# Fitting a nanobody to a VapC toxin

The binder covers a mostly helical patch on a type II toxin-antitoxin system VapC family toxin from Betaproteobacteria. Greasy and aromatic side chains lie here among charged ones, offering both packing surfaces and polar partners. All structures and binding outcomes below are computed, not measured.

Target sequence: MPLLDASAILAYLHGEPGWQAVEPAILDGSAYASPVNVAEVLGKLIDRGVPPDDAQASLAILDLKPLPFAAQEATETARLRAQTRSRGLSLGDRACLATARLHGMAVVTADRVWLDLADSLRLDIQCIRPDASASH

Starting nanobody: EVQLVESGGGLVQPGGSLRLSCTASGMTALVKAIGWYRQAPGNQRELAATIRPGEPPKYADSVKGRFTISRDKNTVYLQMNSLKPEDTAVYYCHLSRYVLDEGILDYWGQGTQVTVSS

In silico complex, binder last:
Amino acid sequence: MPLLDASAILAYLHGEPGWQAVEPAILDGSAYASPVNVAEVLGKLIDRGVPPDDAQASLAILDLKPLPFAAQEATETARLRAQTRSRGLSLGDRACLATARLHGMAVVTADRVWLDLADSLRLDIQCIRPDASASH
Amino acid sequence: EVQLVESGGGLVQPGGSLRLSCTASGMTALVKAIGWYRQAPGNQRELAATIRPGEPPKYADSVKGRFTISRDKNTVYLQMNSLKPEDTAVYYCHLSRYVLDEGILDYWGQGTQVTVSS
């Protein structure tokens, strides 16, 4: 029951490294997404020159299961700000993590920094990217 | 990178039916159009049927009412009914998609032979 963040969805759509890890949940219909992250994905596709109708249609085909983003998600998103301030997470990142906590869901992301938060947030976080070698 | 795998072609009598399928990993990613083209011997490749996401399917006049294109995630199908000898051709799966920093790219399958004869 994976909740995809914007980076995981974009990696799949663009064919970025690790995208294959996302595809099974797309194909079997088990992938979820917050509407906050869907909006973020659409905006980024449009910024990169995909016509808006094509971006919307392409995302609709993924058939991501929506989750509500209402008062309790908004409150939890704000609660996470203190716990994540030093990591530079966006509002959309915090919305994804908050939604996962409220619904007891595993998170799938392309951002390895999120793995450092798994224990403190008590979340199951999977990163789709291969382990990047440090460059000195 | 994208590999389109067609199946379902073969030999069939006039009036018969065939169902073609085409599968590709990542076919759902930023699709502009997906469909089927065909090429009879000595002719140029021509569109048979296509889907643009969010729009109704489009068909060549020569196949309207007999062919139906449909899609299920990474698989696209062409149901061909009331087949005629004129439908004899190699049928190619076609994918047009947006590729980051490259614009729109087209991908073609290897083709599957459809032969309609007595």

Numbering is sequential along each chain, without an antibody scheme, and every change is in the binder. Initially, its CDR1 loop meets the target's Tyr12, Leu13 and Glu23, CDR2 lies against Asp54, Ala57 and Ile61, and CDR3 spans His14, Arg48, Val50 and Pro51.

## Mutant 1: G26W, A29G

With G26W and A29G, predicted binding stays about level with the starting design. Trp26 spreads over the target's Tyr12 through Gly15 and Trp19, whereas Gly26 offered a backbone hydrogen bond to Glu23. Losses may offset that new packing: Gly29 only grazes the target's Leu13, and the binder's Ser25 and Asp101 let go of Glu23 and Arg48. Neither change is kept.

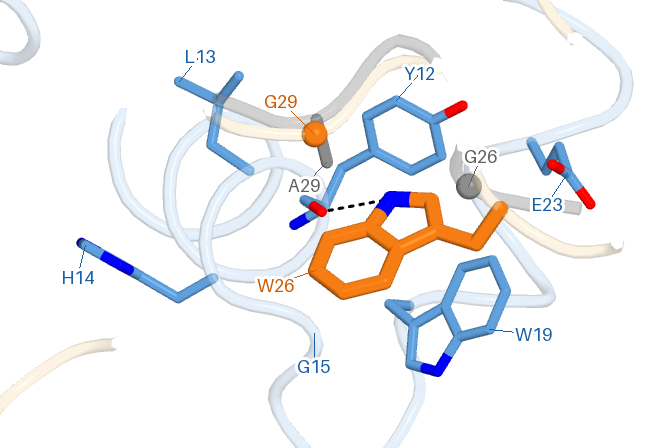
G26W and A29G near target Tyr12, Leu13, Trp19 and Glu23, with old side chains gray, new ones orange and target residues blue. Here and below, any dashes link polar atoms that lie close in one sampled model; some don't hold up in repeat predictions, and the text doesn't count them.

## Mutant 2: T28A, L30I, G54S, Y98R

Under T28A, L30I, G54S and Y98R, predicted binding is impaired. The model cannot place this mutant reliably, so only the old contacts guide us. Alanine lacks the hydroxyl that Thr28 offered the target's Tyr12, and arginine is an unlikely substitute for Tyr98's ring against the target's Val50 and Pro51.

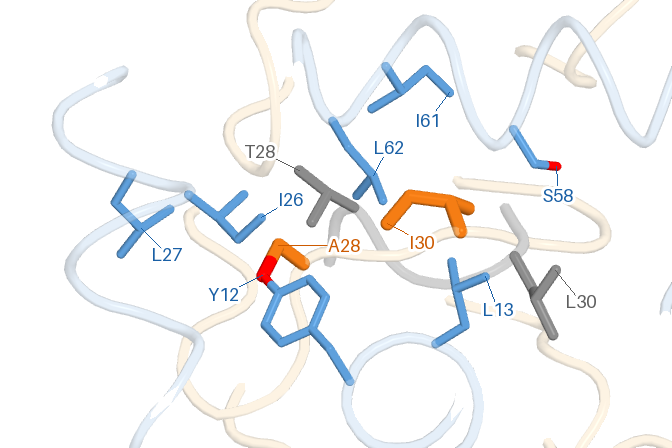
T28A and L30I beside target Tyr12, Leu13 and Ile61.

## Mutant 3: T28Y, R52Y, R97S, Y98P

After T28Y, R52Y, R97S and Y98P, modelled binding falls sharply, and no dependable complex emerges. The replaced Arg52 and Tyr98 both held the target's Asp54, by a salt bridge and a hydrogen bond, while Arg97 bonded to the backbone of Leu13. Removing these polar anchors together probably costs too much.

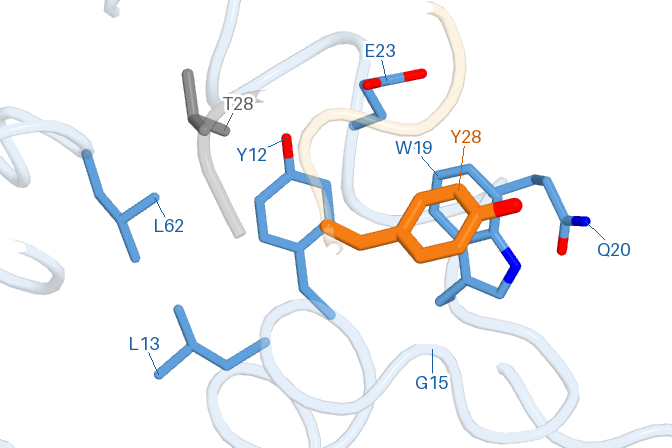
T28Y, laid onto the earlier design's pose, near target Tyr12, Trp19 and Glu23.

## Mutant 4: L30N, G54L, Y98I, L100D

If L30N, G54L, Y98I and L100D are applied, binding is expected to drop steeply. The pose is uncertain. Polar asparagine seems ill suited to the binder's position 30, where leucine rested on the target's Leu13 and Leu45, and Ile98 has no hydroxyl to offer Asp54.

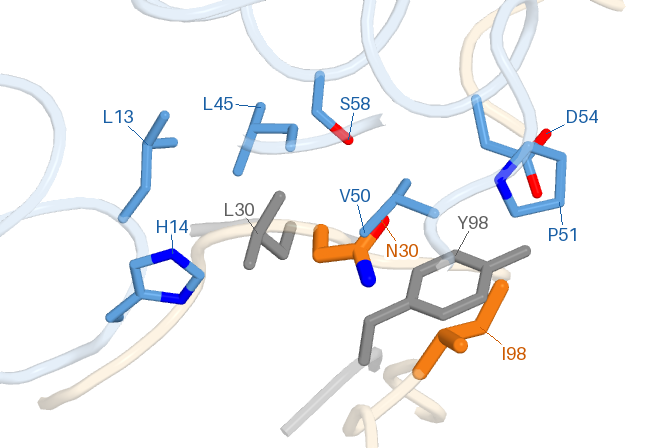
Y98I and L30N, laid onto the earlier design's pose, near target Leu13, Leu45, Val50 and Asp54.

## Mutant 5: G26I, T28W, A29V, L30S

Carrying G26I, T28W, A29V and L30S, the binder is predicted to bind far worse than the best design so far, with no settled placement. CDR1 gains bulk at three positions while small, polar serine replaces the leucine against the target's Leu13 and Leu45. Either crowding or lost packing could be responsible.

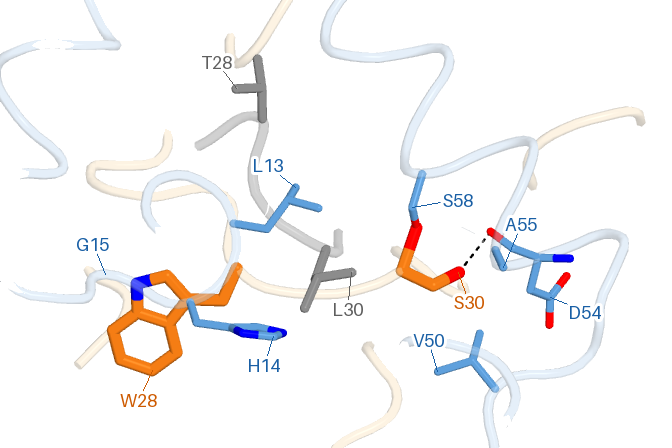
L30S and T28W near target Leu13, His14, Asp54 and Ser58.

## Mutant 6: L30V, P53F, Y98D, D101G

Introducing L30V, P53F, Y98D and D101G greatly loosens the predicted grip and leaves the pose unresolved. Valine has less reach than Leu30, and Gly101 cannot pair with the target's Arg48. Asp98 would also put a negative charge near the target's Asp54, where tyrosine formed a hydrogen bond.

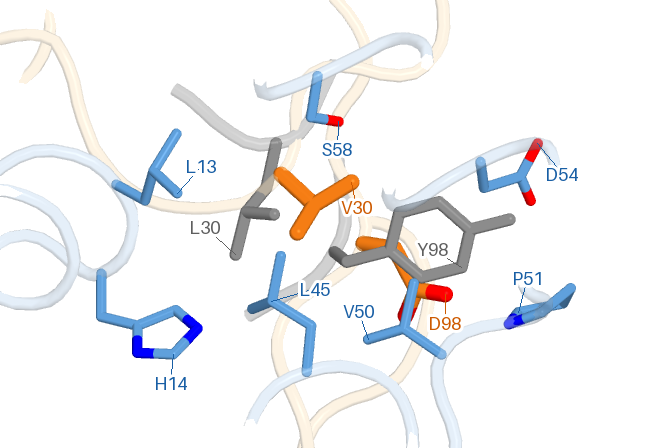
L30V and Y98D beside target Leu13, Leu45, Pro51 and Asp54.

## Mutant 7: G26W, M27L, P53Y, L100D

For G26W, M27L, P53Y and L100D, predicted binding improves. Trp26 covers the target's Tyr12, Gly15 and Trp19. Where Met27 had no lasting contact, leucine packs against the target's Tyr12, Leu27 and Ile61, and its backbone bonds to Tyr12 and Glu23. Tyr53 takes proline's place on Ala57 and Ile61, and Asp100 trades leucine's packing for a salt bridge to Arg48.

The binder's Ser25 and Thr28 lose their hydrogen bonds, but the broader CDR1 contact plausibly compensates. No single change can take the credit, and all four carry forward in the best design so far.

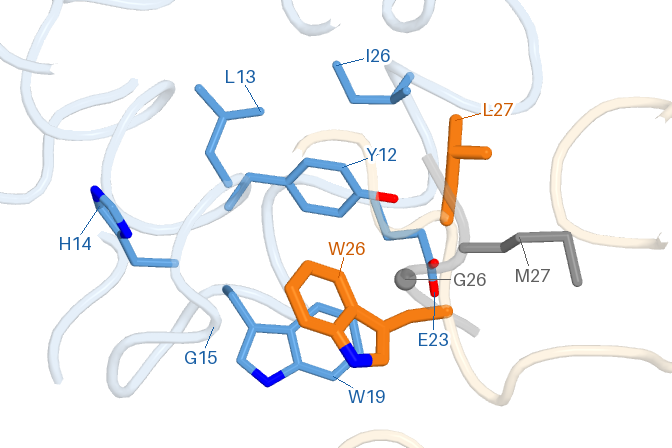
G26W and M27L beside target Tyr12, Gly15, Trp19 and Glu23.

## Mutant 8: T28Y, Y98W

With T28Y and Y98W, modelled binding is weaker than in mutant 7. Tyr28 reaches the target's Tyr12, Ile61 and Leu62, where threonine had become idle, and Trp98 keeps tyrosine's contacts with Val50, Pro51 and Asp54. These contacts do not explain the decline: touching more of the target need not mean fitting it better.

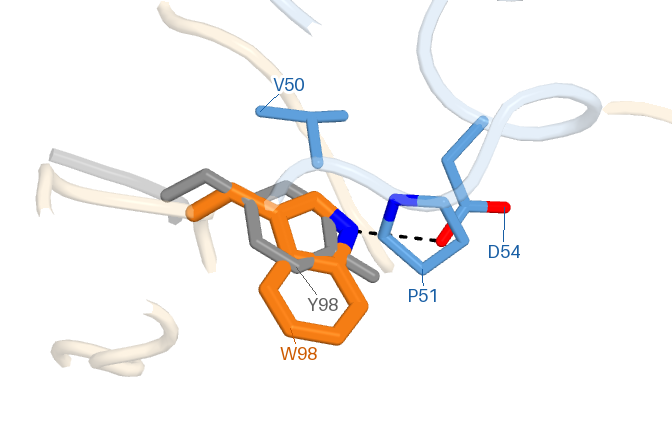
Y98W beside target Val50, Pro51 and Asp54.

## Mutant 9: L27Y, Y53F, D100Y, E102Q

After L27Y, Y53F, D100Y and E102Q, computed binding declines. Tyr27 keeps none of leucine's contacts, including the backbone bonds to the target's Tyr12 and Glu23. Phe53 retains Ile61 but leaves Ala57. At the target's Arg48, Tyr100 replaces a salt bridge with packing, and Gln102 loses Glu102's backbone bond. The loss may therefore be spread across all three loops.

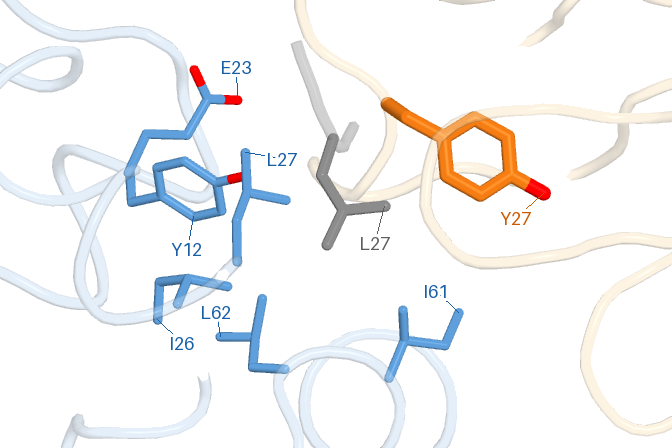
L27Y near target Tyr12, Glu23, Leu27 and Ile61.

## Mutant 10: T28Y, A29G

If T28Y and A29G are applied, binding is expected to go down. Ala29 had settled on the target's Ser58 and Leu62, with a backbone bond to Ser58, but both new residues merely brush Tyr12 and Leu13. The binder's Leu27 also loses its hold on Tyr12 and Glu23, suggesting that the loop seats less well in this combination.

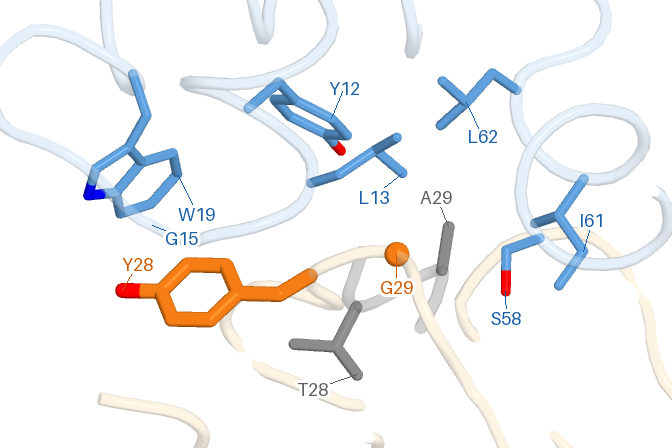
T28Y and A29G near target Tyr12, Leu13, Ser58 and Leu62.

## Mutant 11: W26G, Y53F, D101G, I104K

Carrying W26G, Y53F, D101G and I104K, the binder is predicted to bind much worse than the best design so far. No reliable pose is found. Glycine strips away the ring that covered the target's Tyr12, Gly15 and Trp19, and Asp101's salt bridge to Arg48 goes too. Both are plausible causes.

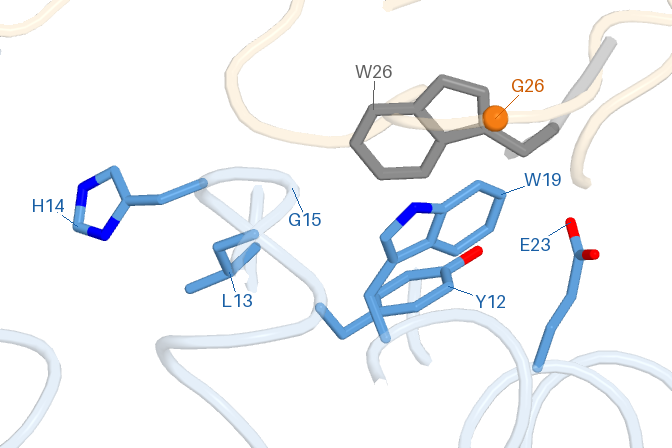
W26G beside target Tyr12, Gly15 and Trp19.

## Mutant 12: L27V, L30M

Introducing L27V and L30M sharply weakens the predicted grip, leaving no trustworthy complex. Both changes preserve hydrophobic character, so shape may be the issue. Valine branches next to a backbone that bonded to the target's Tyr12 and Glu23, and flexible methionine may fit Leu13, His14 and Leu45 less snugly than leucine.

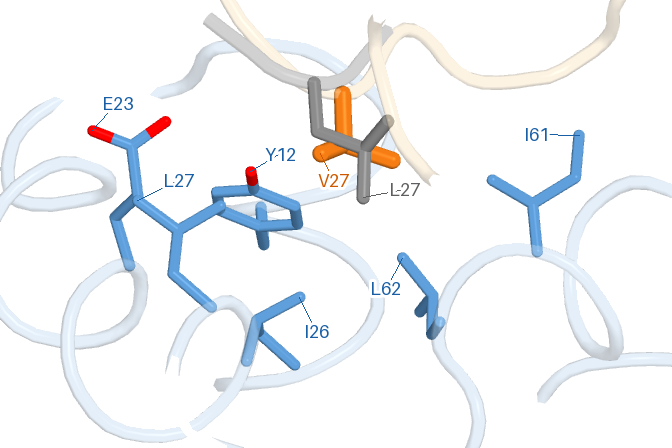
L27V near target Tyr12, Glu23, Leu27 and Ile61.

## Mutant 13: L27I, L30F, Y53R, Y98T

For L27I, L30F, Y53R and Y98T, predicted binding deteriorates badly, and the binder's placement is unclear. The same two CDR1 leucines change shape. In addition, Arg53 brings charge to the target's nonpolar Ala57 and Ile61, and Thr98 is probably too short to span Val50, Pro51 and Asp54.

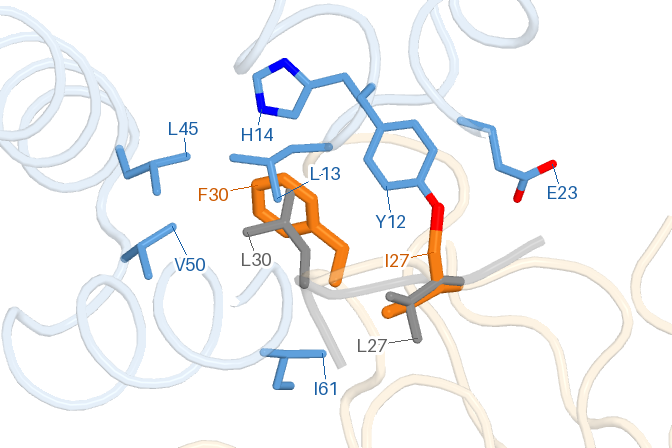
L27I and L30F near target Tyr12, Leu13, Leu45 and Ile61.

## Mutant 14: A29D, D100G

Under A29D and D100G, modelled binding is severely impaired, with no convincing pose. Aspartate would put a charge where Ala29 sat against the target's Ser58 and Leu62, and burying an unpaired charge is costly. Gly100 also forfeits a salt bridge to the target's Arg48.

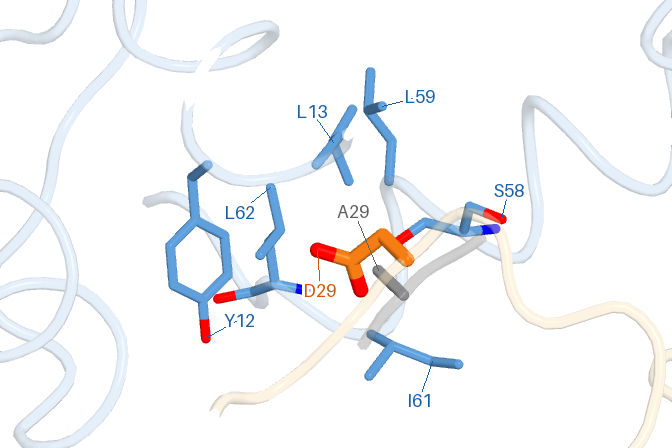
A29D near target Leu13, Ser58 and Leu62.

## Mutant 15: T28Y, Y53I

After T28Y and Y53I, computed binding rises. Unlike the idle threonine, Tyr28 packs against the target's Tyr12, Ile26, Ile61 and Leu62. Ile53 keeps Ala57 and Ile61 and adds Asp54, to which the binder's Arg52 regains a salt bridge. The binder's Leu27 gives up packing on Tyr12 and Ile61, and Asp100 comes near the like-charged target Glu16.

T28Y also appears in mutants 8 and 10, so its value seems to depend on its partners. A compact residue at 53 may help both loops settle around the target's Ile61. This becomes the best design so far.

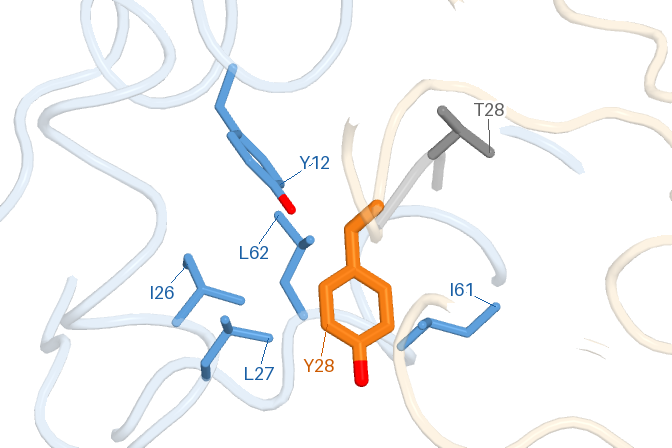
T28Y among target Tyr12, Ile26, Ile61 and Leu62.

## Mutant 16: A29D, L30G, R97K, D100P

If A29D, L30G, R97K and D100P are applied, binding is expected to fall far below mutant 15. The pose cannot be trusted. Gly30 has no side chain for the target's Leu13 and Leu45, Lys97 may not reproduce arginine's bond to the His14 backbone, and Pro100 cannot form a salt bridge with Arg48.

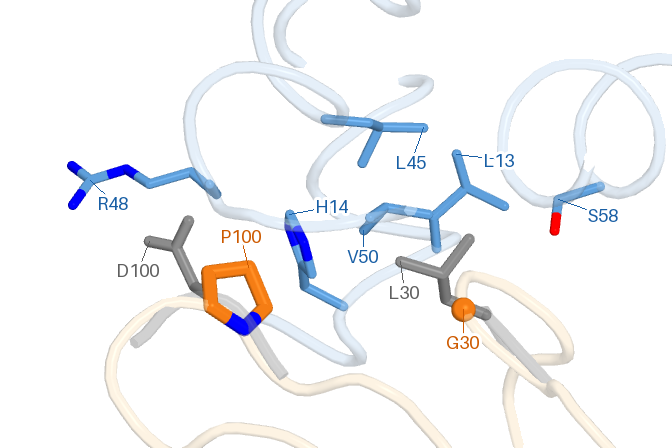
L30G and D100P, laid onto the earlier design's pose, near target Leu13, Leu45 and Arg48.

## Mutant 17: L27A, A29G

Carrying L27A and A29G, the binder is predicted to bind better than the best design so far. Ala27 keeps the backbone bond to the target's Glu23 but loses the one to Tyr12, and Gly29, like alanine, makes only glancing contact. The binder's Trp26 now reaches Leu13, and framework Lys73 packs on the target's Leu27, which the binder's own Leu27 used to touch.

With Tyr28 supplying the packing, smaller neighbors may let CDR1 settle more comfortably. A29G brought no predicted gain in mutants 1 or 10, so context probably matters. Both changes carry forward.

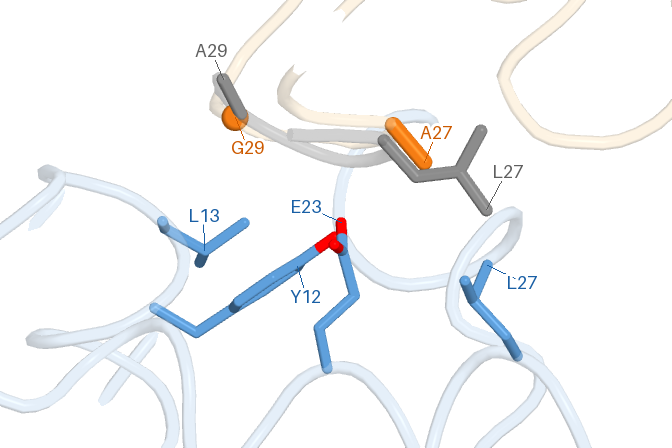
L27A and A29G beside target Tyr12, Leu13, Glu23 and Leu27.

## Mutant 18: Y28R, V31G, R52D, R97T

Introducing Y28R, V31G, R52D and R97T greatly loosens the predicted grip, and the binder shifts. Arg28 abandons tyrosine's hydrophobic site for the target's Trp19. Asp52 cannot pair with the like-charged target Asp54, Thr97 loses the bond to Leu13's backbone, and Trp26 comes off Tyr12 and Leu13. Several anchors fail together, so the blame cannot be divided.

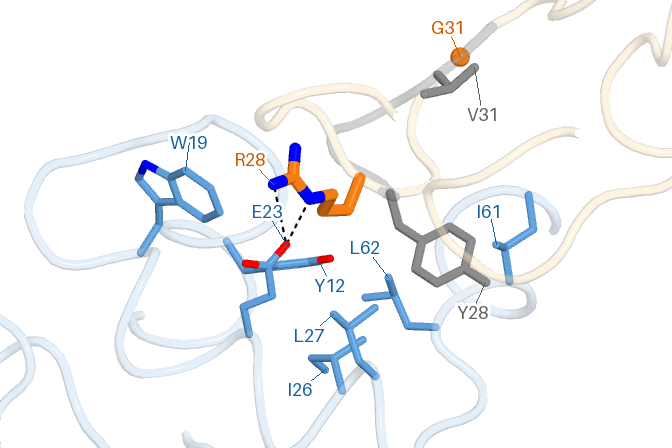
Y28R and V31G near target Tyr12, Trp19, Ile61 and Leu62.

## What this target wants from a binder

Mutant 17 is the overall best, differing from the start by G26W, M27A, T28Y, A29G, P53I and L100D. Its predicted binding is far better, although the modelled interface is only moderately certain.

Final nanobody: EVQLVESGGGLVQPGGSLRLSCTASWAYGLVKAIGWYRQAPGNQRELAATIRIGEPPKYADSVKGRFTISRDKNTVYLQMNSLKPEDTAVYYCHLSRYVDDEGILDYWGQGTQVTVSS

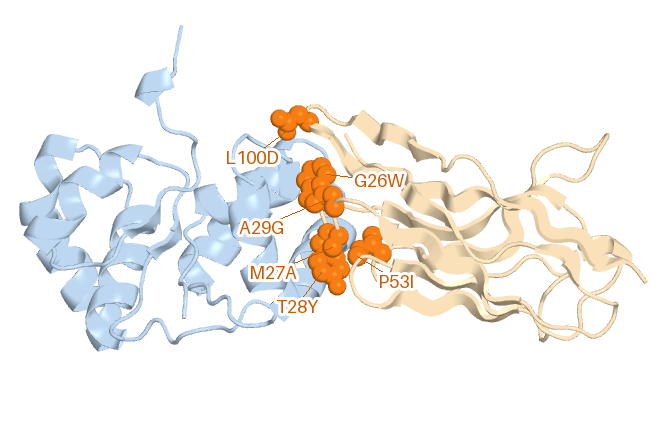
The final complex, with the target pale blue, the binder pale orange and side chains that differ from the start as orange spheres.

The predictions favor an aromatic CDR1: Trp26 over the target's Tyr12 through Gly15 and Trp19, and Tyr28 among Tyr12, Ile26, Leu27, Ile61 and Leu62. Alongside this pair, they favor small residues at binder positions 27 and 29, with the backbone of 27 bonded to Glu23. Leucine suits position 30, against the target's Leu13 and Leu45, and compact, hydrophobic isoleucine suits 53, against Ala57 and Ile61.

The favored polar anchors are the binder's Arg52 and Tyr98 on Asp54, Arg97 on the backbone of Leu13, and Lys73 and Glu102 on the backbones of Leu27 and Arg48. Asp100 is retained, but its salt bridge is not among the final design's main contacts.

The predictions argue against charge on the hydrophobic patches, acidic side chains facing the target's Asp54, and replacing the binder's Leu30 or Tyr98, even with similar residues. Every mutant combines changes, so these preferences are inferences about residues working together.